# Reading a nanobody interface with a CoA-binding domain protein

The target is a CoA-binding domain-containing protein from Actinomycetota, possibly one domain of a larger chain.

Target sequence: MEHISLDPRHQVAESCPAPEIADVPGDDELALALARTSRVAIVGASPNPSRTSYQIAVWLMEHTPYEVYLVNPAAAGEEIQGHGFYDSLADLPVRVDLVDVFRRAEHTPAVAADAVAANAKALWLQLGITNADAMARARAAGMLAVQNRCIKVEYRRLQDRITSFRAL

Starting nanobody: QVQLQESGGGLVQAGGSLRLSCAASGYTSSIRITGWYRQAPGKEREFVAAIFNSGFTFYADSVKGRFTISRDNAKNTVYLQMNSLKPEDTAVYYCAAVAKIGGVVTRYWGQGTQVTVSS

Here is the predicted structure of the unmutated complex.
């Protein structure tokens, strides 16, 4: 759990439904999406090594086959492991499959709209981040919609299934 | 070694139906995913549908609503029910299975069965 904050700000709010009720696709659907992903954009990535979004970016770069793209207009000129930052999803040089979001919940409907416009296949709001409107927007566009989950934790938990789907 | 034998291919008129079968033998309890691919002349082999050992299924967009994949565990056989067939469904259909044997994940192929859909 060293890479997952136990800070109350990063835990599921007590007033929210449990993830298995409506918020999270089943394990096979999650594993399939992670197996079919080639390119990930991290919206709200931070160049500060102490931040979770930095640590998740590095983990994805080092432990997955994903091409990782970093989106944060406030980080112009910065890098994570030689990867520069883009101002927006629209500025990316390629279409990404999965949009991994480290933004405050109130900003996530706009990120969902940007992900739809960019023709992404999945919208993933990280642990502690939920927004019903963002999820509804992604689902209406036919995207896989995930919230309140750490992509690193889910990838590791589902690794065996991901490997099997990739072999298919 | 996992062995896969397809059957059920043939000639059918557009709008018709066929059911393909894929019978598996050898290490069948180690199979995790079974699926179908197809290859038309001059084209790359493309994914059609798959079923995971949990019963989860998924389909290529081009066949959703027309094709159904299912499994009979007692017979170690996976089926592809193909309805509302179109000439563009004409291809050799290959069964594929993914198994983990001795810690190694491997994909196995059948020899293929021809499906021809006439106008």
């Amino acid at each position: 759990m060293e890479h997952i904050s136990l800070d109350p700000r990063h835990q599921v709010a007590e007033s929210c439904p449990a993830p298995e009720i409506a918020d999270v696709p089943g394990d096979d659907e999650l594993a399939l999406a992670l197996a079919r992903t080639s390119r990930v954009a991290i919206v709200g990535a931070s160049p500060n090594p102490s931040r979770t979004s930095y640590q998740i970016a590095v983990w994805l770069m080092e432990h997955t086959p994903y091409e990782v793209y970093l989106v944060n207009p406030a980080a112009a000129g910065e890098e994570i492991q030689g990867h520069g930052f883009y101002d927006s999803l629209a500025d990316l040089p390629v279409r990404v499959d999965l949009v991994d979001v480290f933004r405050r919940a109130e900003h996530t409907p706009a990120v969902a709209a940007d992900a739809v416009a960019a023709n992404a296949k999945a919208l993933w709001l990280q642990l502690g981040i939920t927004n019903a409107d963002a999820m509804a927007r992604a689902r209406a566009a036919g995207m896989l919609a995930v919230q309140n989950r750490c992509i690193k934790v889910e990838y590791r938990r589902l690794q065996d299934r991901i490997t099997s789907f990739r072999a298919l | 070694q996992v062995q896969l034998q397809e059957s059920g291919g043939g000639l059918v008129q557009a709008g018709g139906s066929l059911r393909l079968s894929c019978a598996a033998s050898g290490y069948t309890s180690s199979i995790r995913i079974t699926g179908w691919y197809r290859q038309a002349p001059g084209k790359e082999r493309e994914f059609v549908a798959a079923i995971f050992n949990s019963g989860f299924t998924f389909y290529a967009d081009s066949v959703k609503g027309r094709f159904t994949i299912s499994r009979d565990n007692a017979k170690n056989t996976v089926y592809l029910q193909m309805n509302s067939l179109k000439p563009e469904d004409t291809a050799v259909y290959y069964c594929a299975a993914v198994a983990k044997i001795g810690g190694v994940v491997t994909r196995y192929w059948g020899q293929g069965t021809q499906v021809t859909v006439s106008s």

The site joins two helical stretches of the target. One carries Asp28, Glu29 and Leu32; the other runs from Asp160 through Phe165 to Ala167, followed by the terminal Leu168. Numbering is sequential along each chain, without an antibody scheme.

All structures and binding effects here come from computation, not experiment. Each variant is built on the baseline, the best design so far, and its changes are kept only where stated.

## CDR1 and CDR2 across the two helices

Problem: Gain, loss or no change from R32L in CDR1?

Solution: A predicted loss. Binder Arg32 forms a salt bridge with target Asp160 and a hydrogen bond with Ser164. Leucine only rests against Ser164, so the missing polar bonds probably explain the drop.

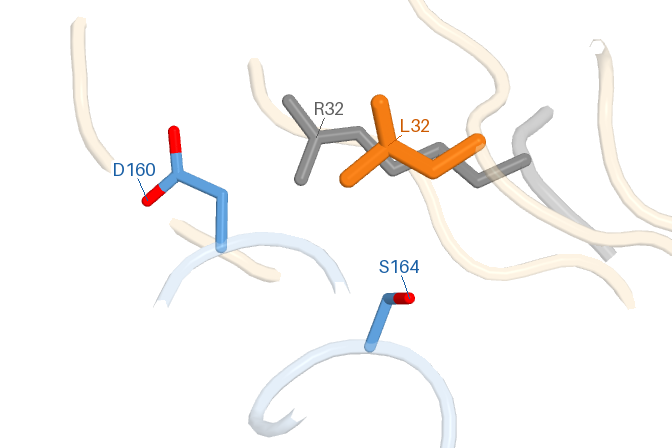
R32L beside target Asp160 and Ser164, with the old side chain gray, the new one orange and target residues blue. Dashes in these pictures mark polar contacts in a single prediction; the discussion ignores those that don't recur across predictions.

Problem: Should I prioritize F52A in CDR2?

Solution: Yes, predicted binding rises, and this becomes the baseline. Phenylalanine touches target Asp28, Arg161 and Phe165; alanine touches only Phe165. A bulky ring may sit poorly beside those charged residues.

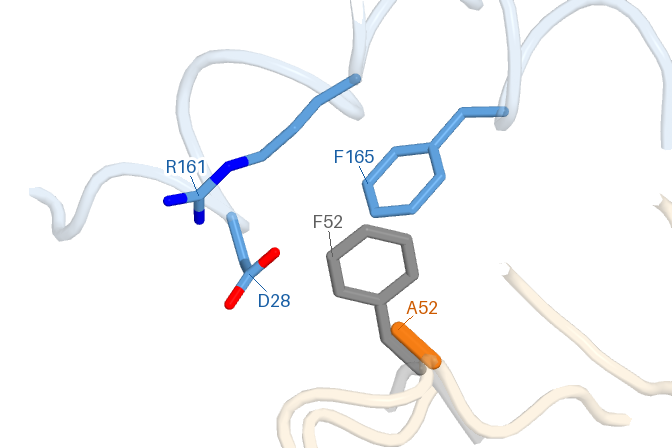
F52A with target Asp28, Arg161 and Phe165.

## CDR2 and CDR3 on either side of the site

Problem: Would F56L with K100Y hurt the binder's grip?

Solution: Yes, modelled binding weakens. In CDR2, Leu56 loses the ring's contact with target Phe165. In CDR3, Tyr100 merely grazes target Asp160, which loses its salt bridges to binder Lys100 and Arg32. Either change could be responsible.

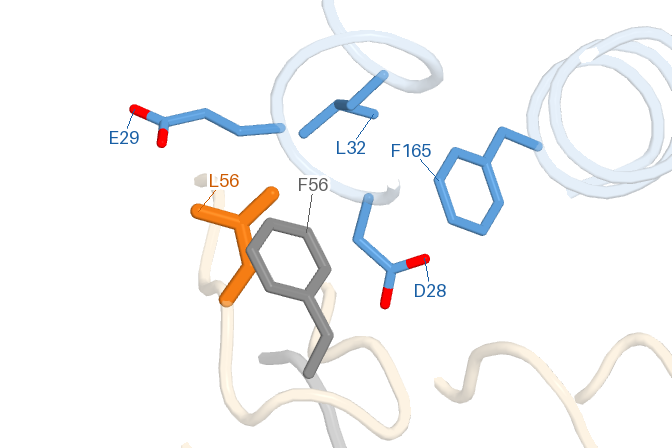
F56L with target Asp28, Glu29, Leu32 and Phe165.

Problem: Does T106S in CDR3 reduce affinity?

Solution: Yes, predicted affinity falls sharply. The binder shifts, its Arg32 leaving target Asp160 for Asp28. Neither threonine nor serine steadily touches the target, so contacts do not explain the shift.

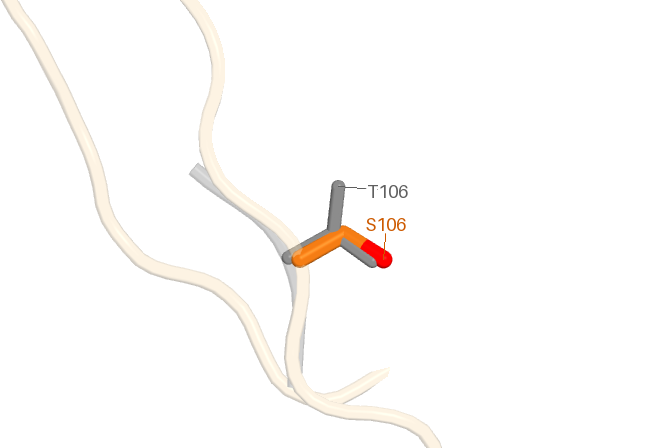
T106S, with the old binder overlaid on the new pose.

Problem: Is the S54T, F58V, V105I variant stronger or weaker than the baseline?

Solution: Much weaker, by prediction. In a shifted pose, binder Thr54 bonds to target Glu29 instead of Asp28, and binder Ile105 leaves target Thr163. Binder Val58 still meets target Leu32 and Arg36. No single change is isolated.

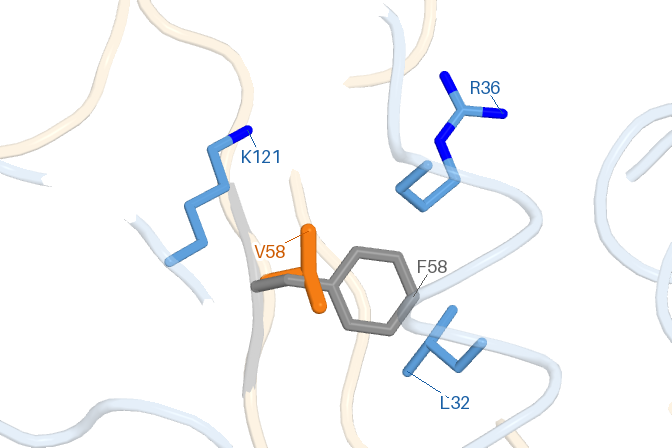
F58V near target Leu32, Arg36 and Lys121, with the old binder overlaid on the new pose.

Problem: How would you describe the impact of F58Y, V105I and T106S?

Solution: Positive, as computed; all three enter the baseline. Binder Tyr58 keeps target Leu32 and trades Arg36 for Phe165, perhaps a better partner for its ring. Binder Ile105 retains target Thr163, and Ser106 makes no steady contact. Credit cannot be divided, but T106S, damaging alone, evidently depends on its context.

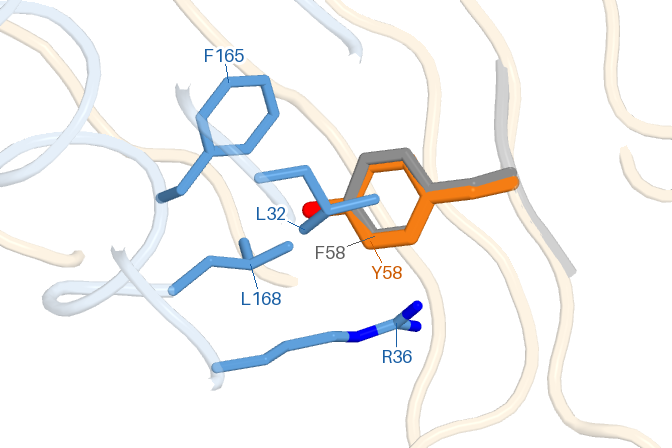
F58Y with target Leu32, Arg36, Phe165 and Leu168.

## The nonpolar patch around target Phe165

Problem: Gain, loss or no change from I33V with Y58F?

Solution: A large predicted loss. In CDR1, Ile33 spans target Ser164, Phe165 and Leu168, whereas the shorter valine reaches only Phe165. The pose shifts, carrying binder Phe58 off Phe165 and toward target Ala33, Arg36 and Lys121.

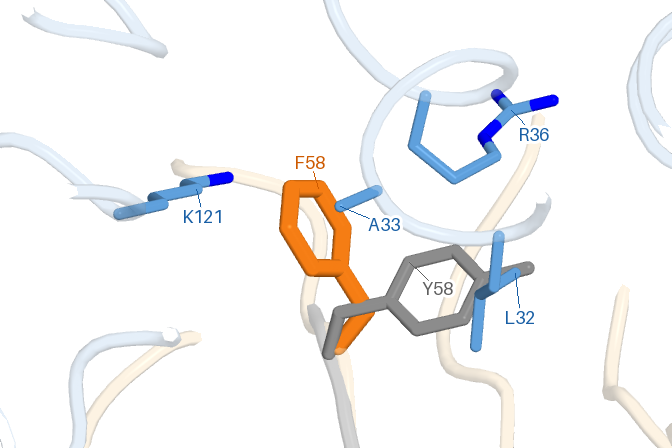
Y58F near target Leu32, Ala33, Arg36 and Lys121, with the old binder overlaid on the new pose.

Problem: Should I prioritize I33L with Y58F?

Solution: No particular reason; predicted binding is about unchanged, and the baseline stays. Leucine preserves isoleucine's contacts, while binder Phe58 adds target Leu168. Since the previous variant also carries Y58F, its loss points to valine, probably too short for this patch.

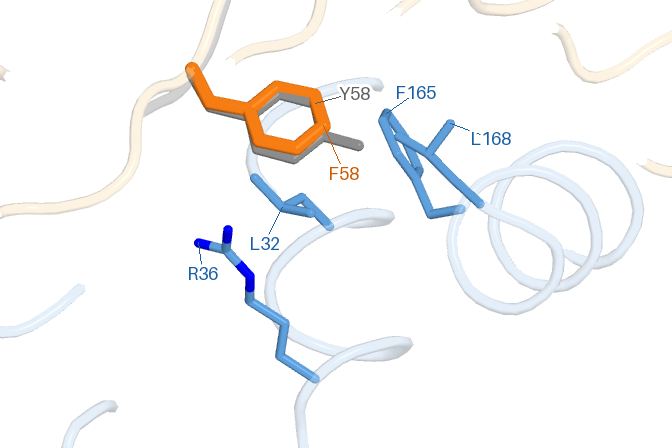
Y58F with target Leu32, Arg36, Phe165 and Leu168.

Problem: Would I33P hurt the binder's grip?

Solution: Yes, binding is expected to weaken. Proline keeps target Ser164 and Phe165 but, like valine, misses Leu168. Binder Arg32 also loses its bonds to target Asp160 and Ser164, perhaps because proline constrains the loop.

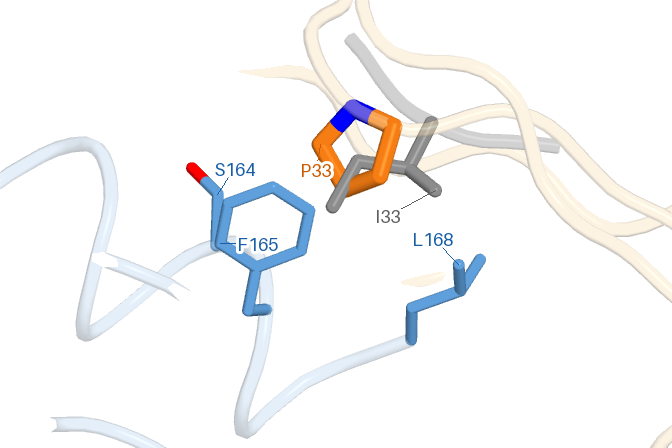
I33P with target Ser164, Phe165 and Leu168.

Problem: Does F56S with V98I reduce affinity?

Solution: Yes, computed affinity decreases. Binder Ser56 hydrogen-bonds to target Asp28 but gives up the ring's contacts with Glu29, Leu32 and Phe165. In CDR3, Ile98 keeps valine's partners, yet binder Tyr37 and Arg107 lose their hydrogen bonds to the target's Leu168 backbone. Either change may contribute.

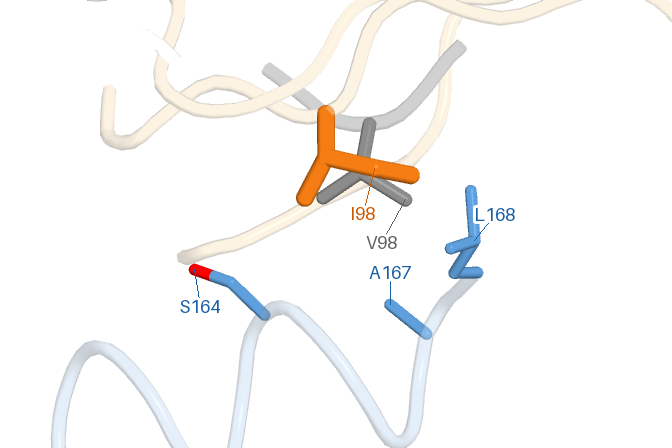
V98I with target Ser164, Ala167 and Leu168.

## The polar rim and the target's tail

Problem: Is the R32K, Y59N, R107H variant stronger or weaker than the baseline?

Solution: Weaker, as modelled. The pose shifts, and binder Lys32 lies against target Asp28 and Phe165 instead of pairing with Asp160. In CDR2, Asn59 gains a backbone hydrogen bond with target Lys121; in CDR3, His107 bonds to target Ser164 instead of Leu168. These new bonds apparently fail to compensate.

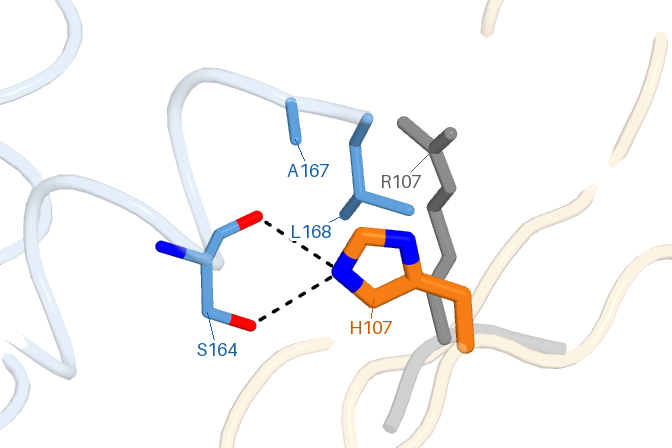
R107H near target Ser164, Ala167 and Leu168, with the old binder overlaid on the new pose.

Problem: What is the impact of V104T in CDR3?

Solution: Negative, the prediction suggests. The binder moves, and its Arg32 again swaps target Asp160 for Asp28. Neither valine nor threonine has a stable target contact, leaving the cause unclear.

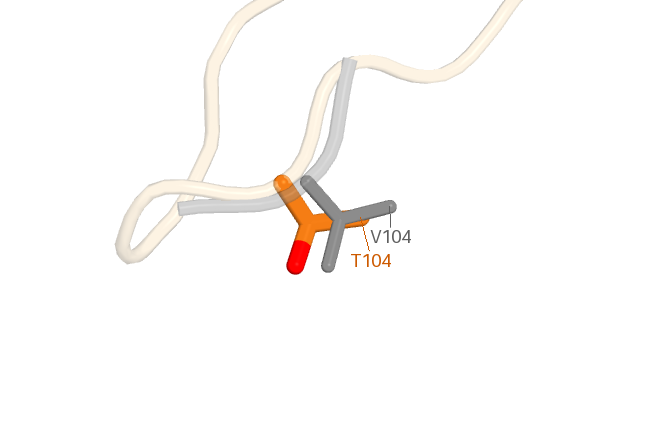
V104T, with the old binder overlaid on the new pose.

Problem: Gain, loss or no change from R32H, F56K and Y58L?

Solution: A computed loss. Binder His32 keeps the hydrogen bond to target Ser164 but lacks the Asp160 salt bridge. Binder Lys56 pairs with target Glu29, yet both it and binder Leu58 lose target Phe165. The new charge pair seems insufficient.

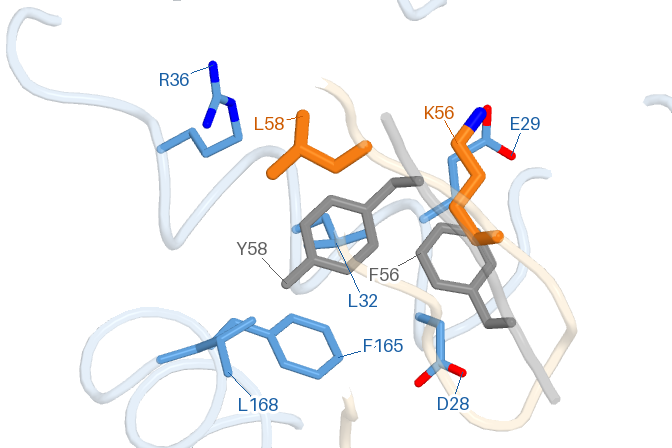
F56K and Y58L with target Asp28, Glu29, Leu32, Arg36, Phe165 and Leu168.

Problem: Should I prioritize G35M with I105R?

Solution: No, predicted binding falls. In CDR1, Gly35 only brushes target Leu168, whereas methionine meets Phe165. Binder Arg105 leaves target Thr163 to pair with Asp28, close to the like-charged Arg161. The binder docks differently, possibly to accommodate the larger side chains.

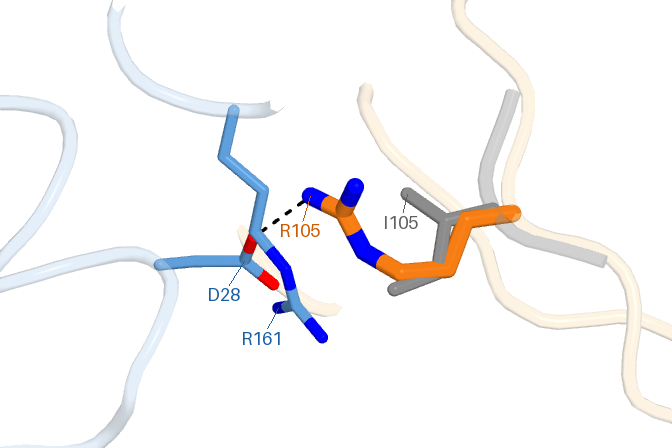
I105R near target Asp28 and Arg161, with the old binder overlaid on the new pose.

Problem: Would N53D with S54T, both in CDR2, hurt the binder's grip?

Solution: No, modelled binding improves, and both join the baseline. Binder Asn53 has no steady partner, but aspartate forms a salt bridge with target Arg161, which now also lies near binder Arg32. Threonine preserves serine's hydrogen bond to target Asp28. The added bridge is a plausible cause, though neither change is tested alone.

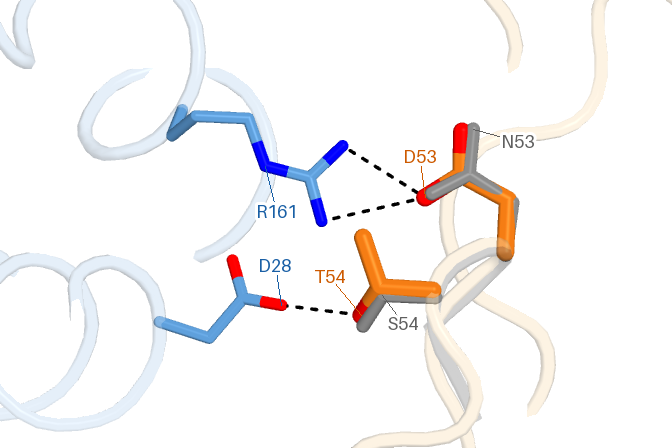
N53D and S54T with target Asp28 and Arg161.

Problem: Do R32K, F56H and Y58L together reduce affinity?

Solution: Yes, predicted affinity drops steeply. Binder Lys32, although positive, misses target Asp160. Binder His56 retains only target Asp28, and binder Leu58 loses target Arg36. Lost charge pairing and thinner packing probably add up.

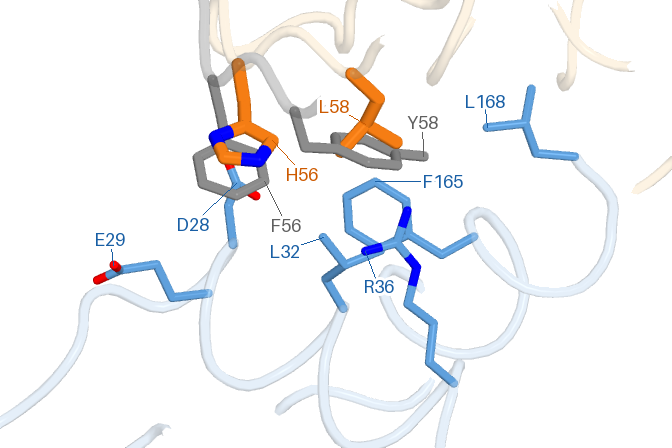
F56H and Y58L with target Asp28, Glu29, Leu32, Arg36, Phe165 and Leu168.

Problem: Is the R107W variant stronger or weaker than the baseline?

Solution: Weaker, by prediction. Binder Arg107 lies along target Ala167 and Leu168 and hydrogen-bonds to the latter's backbone; tryptophan scarcely reaches either. A flexible, positive donor probably suits the chain's end better than a rigid ring.

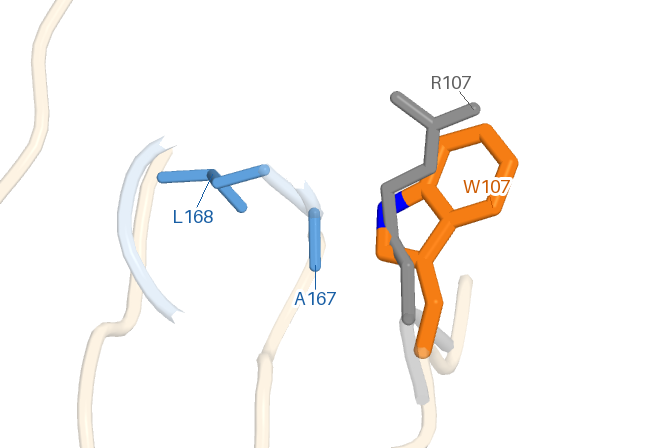
R107W with target Ala167 and Leu168.

Problem: How would you describe the impact of R32S, F56W and V98G?

Solution: Strongly negative, as computed. The changes remove the arginine paired with target Asp160, enlarge the ring against target Leu32 and delete the side chain against target Ser164, Ala167 and Leu168. No reliable pose emerges, so the new contacts are unknown.

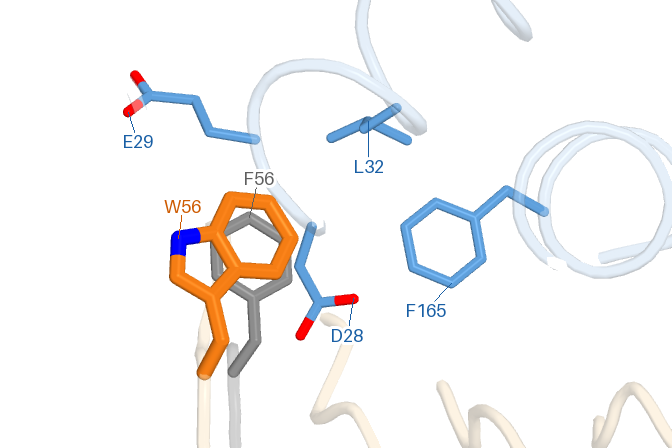
F56W with target Asp28, Glu29, Leu32 and Phe165.

## The whole interface

The best design carries F52A, N53D, S54T, F58Y, V105I and T106S. It is predicted to bind far better than the starting nanobody, with a confidently modelled interface.

Final sequence: QVQLQESGGGLVQAGGSLRLSCAASGYTSSIRITGWYRQAPGKEREFVAAIADTGFTYYADSVKGRFTISRDNAKNTVYLQMNSLKPEDTAVYYCAAVAKIGGVISRYWGQGTQVTVSS

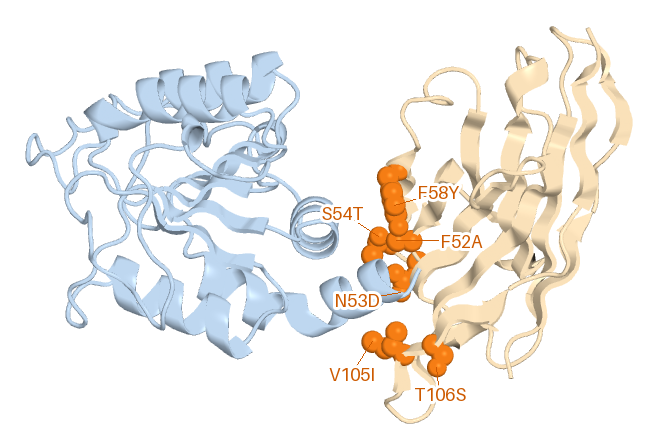
The final complex, with the target pale blue, the binder pale orange and side chains that differ from the start as orange spheres.

The predictions favor nonpolar cover over target Leu32, Phe165 and Leu168. The binder supplies it with isoleucine or leucine at 33, phenylalanine at 56, tyrosine or phenylalanine at 58 and valine at 98, while small alanine is preferred to phenylalanine at 52.

Around that patch, they favor matched polar partners: binder Arg32 and Lys100 for target Asp160, binder Asp53 for target Arg161, and a hydroxyl at binder position 54 for target Asp28. Binder Tyr37 and Arg107 hold the target's terminal backbone. Several of these preferences rest on combined changes or on contacts alone.

The predictions discourage replacing binder Arg32, Phe56 or Arg107, and putting valine or proline at 33. They also suggest caution at binder positions 104 and 106, where a small change without steady target contact can shift the whole pose.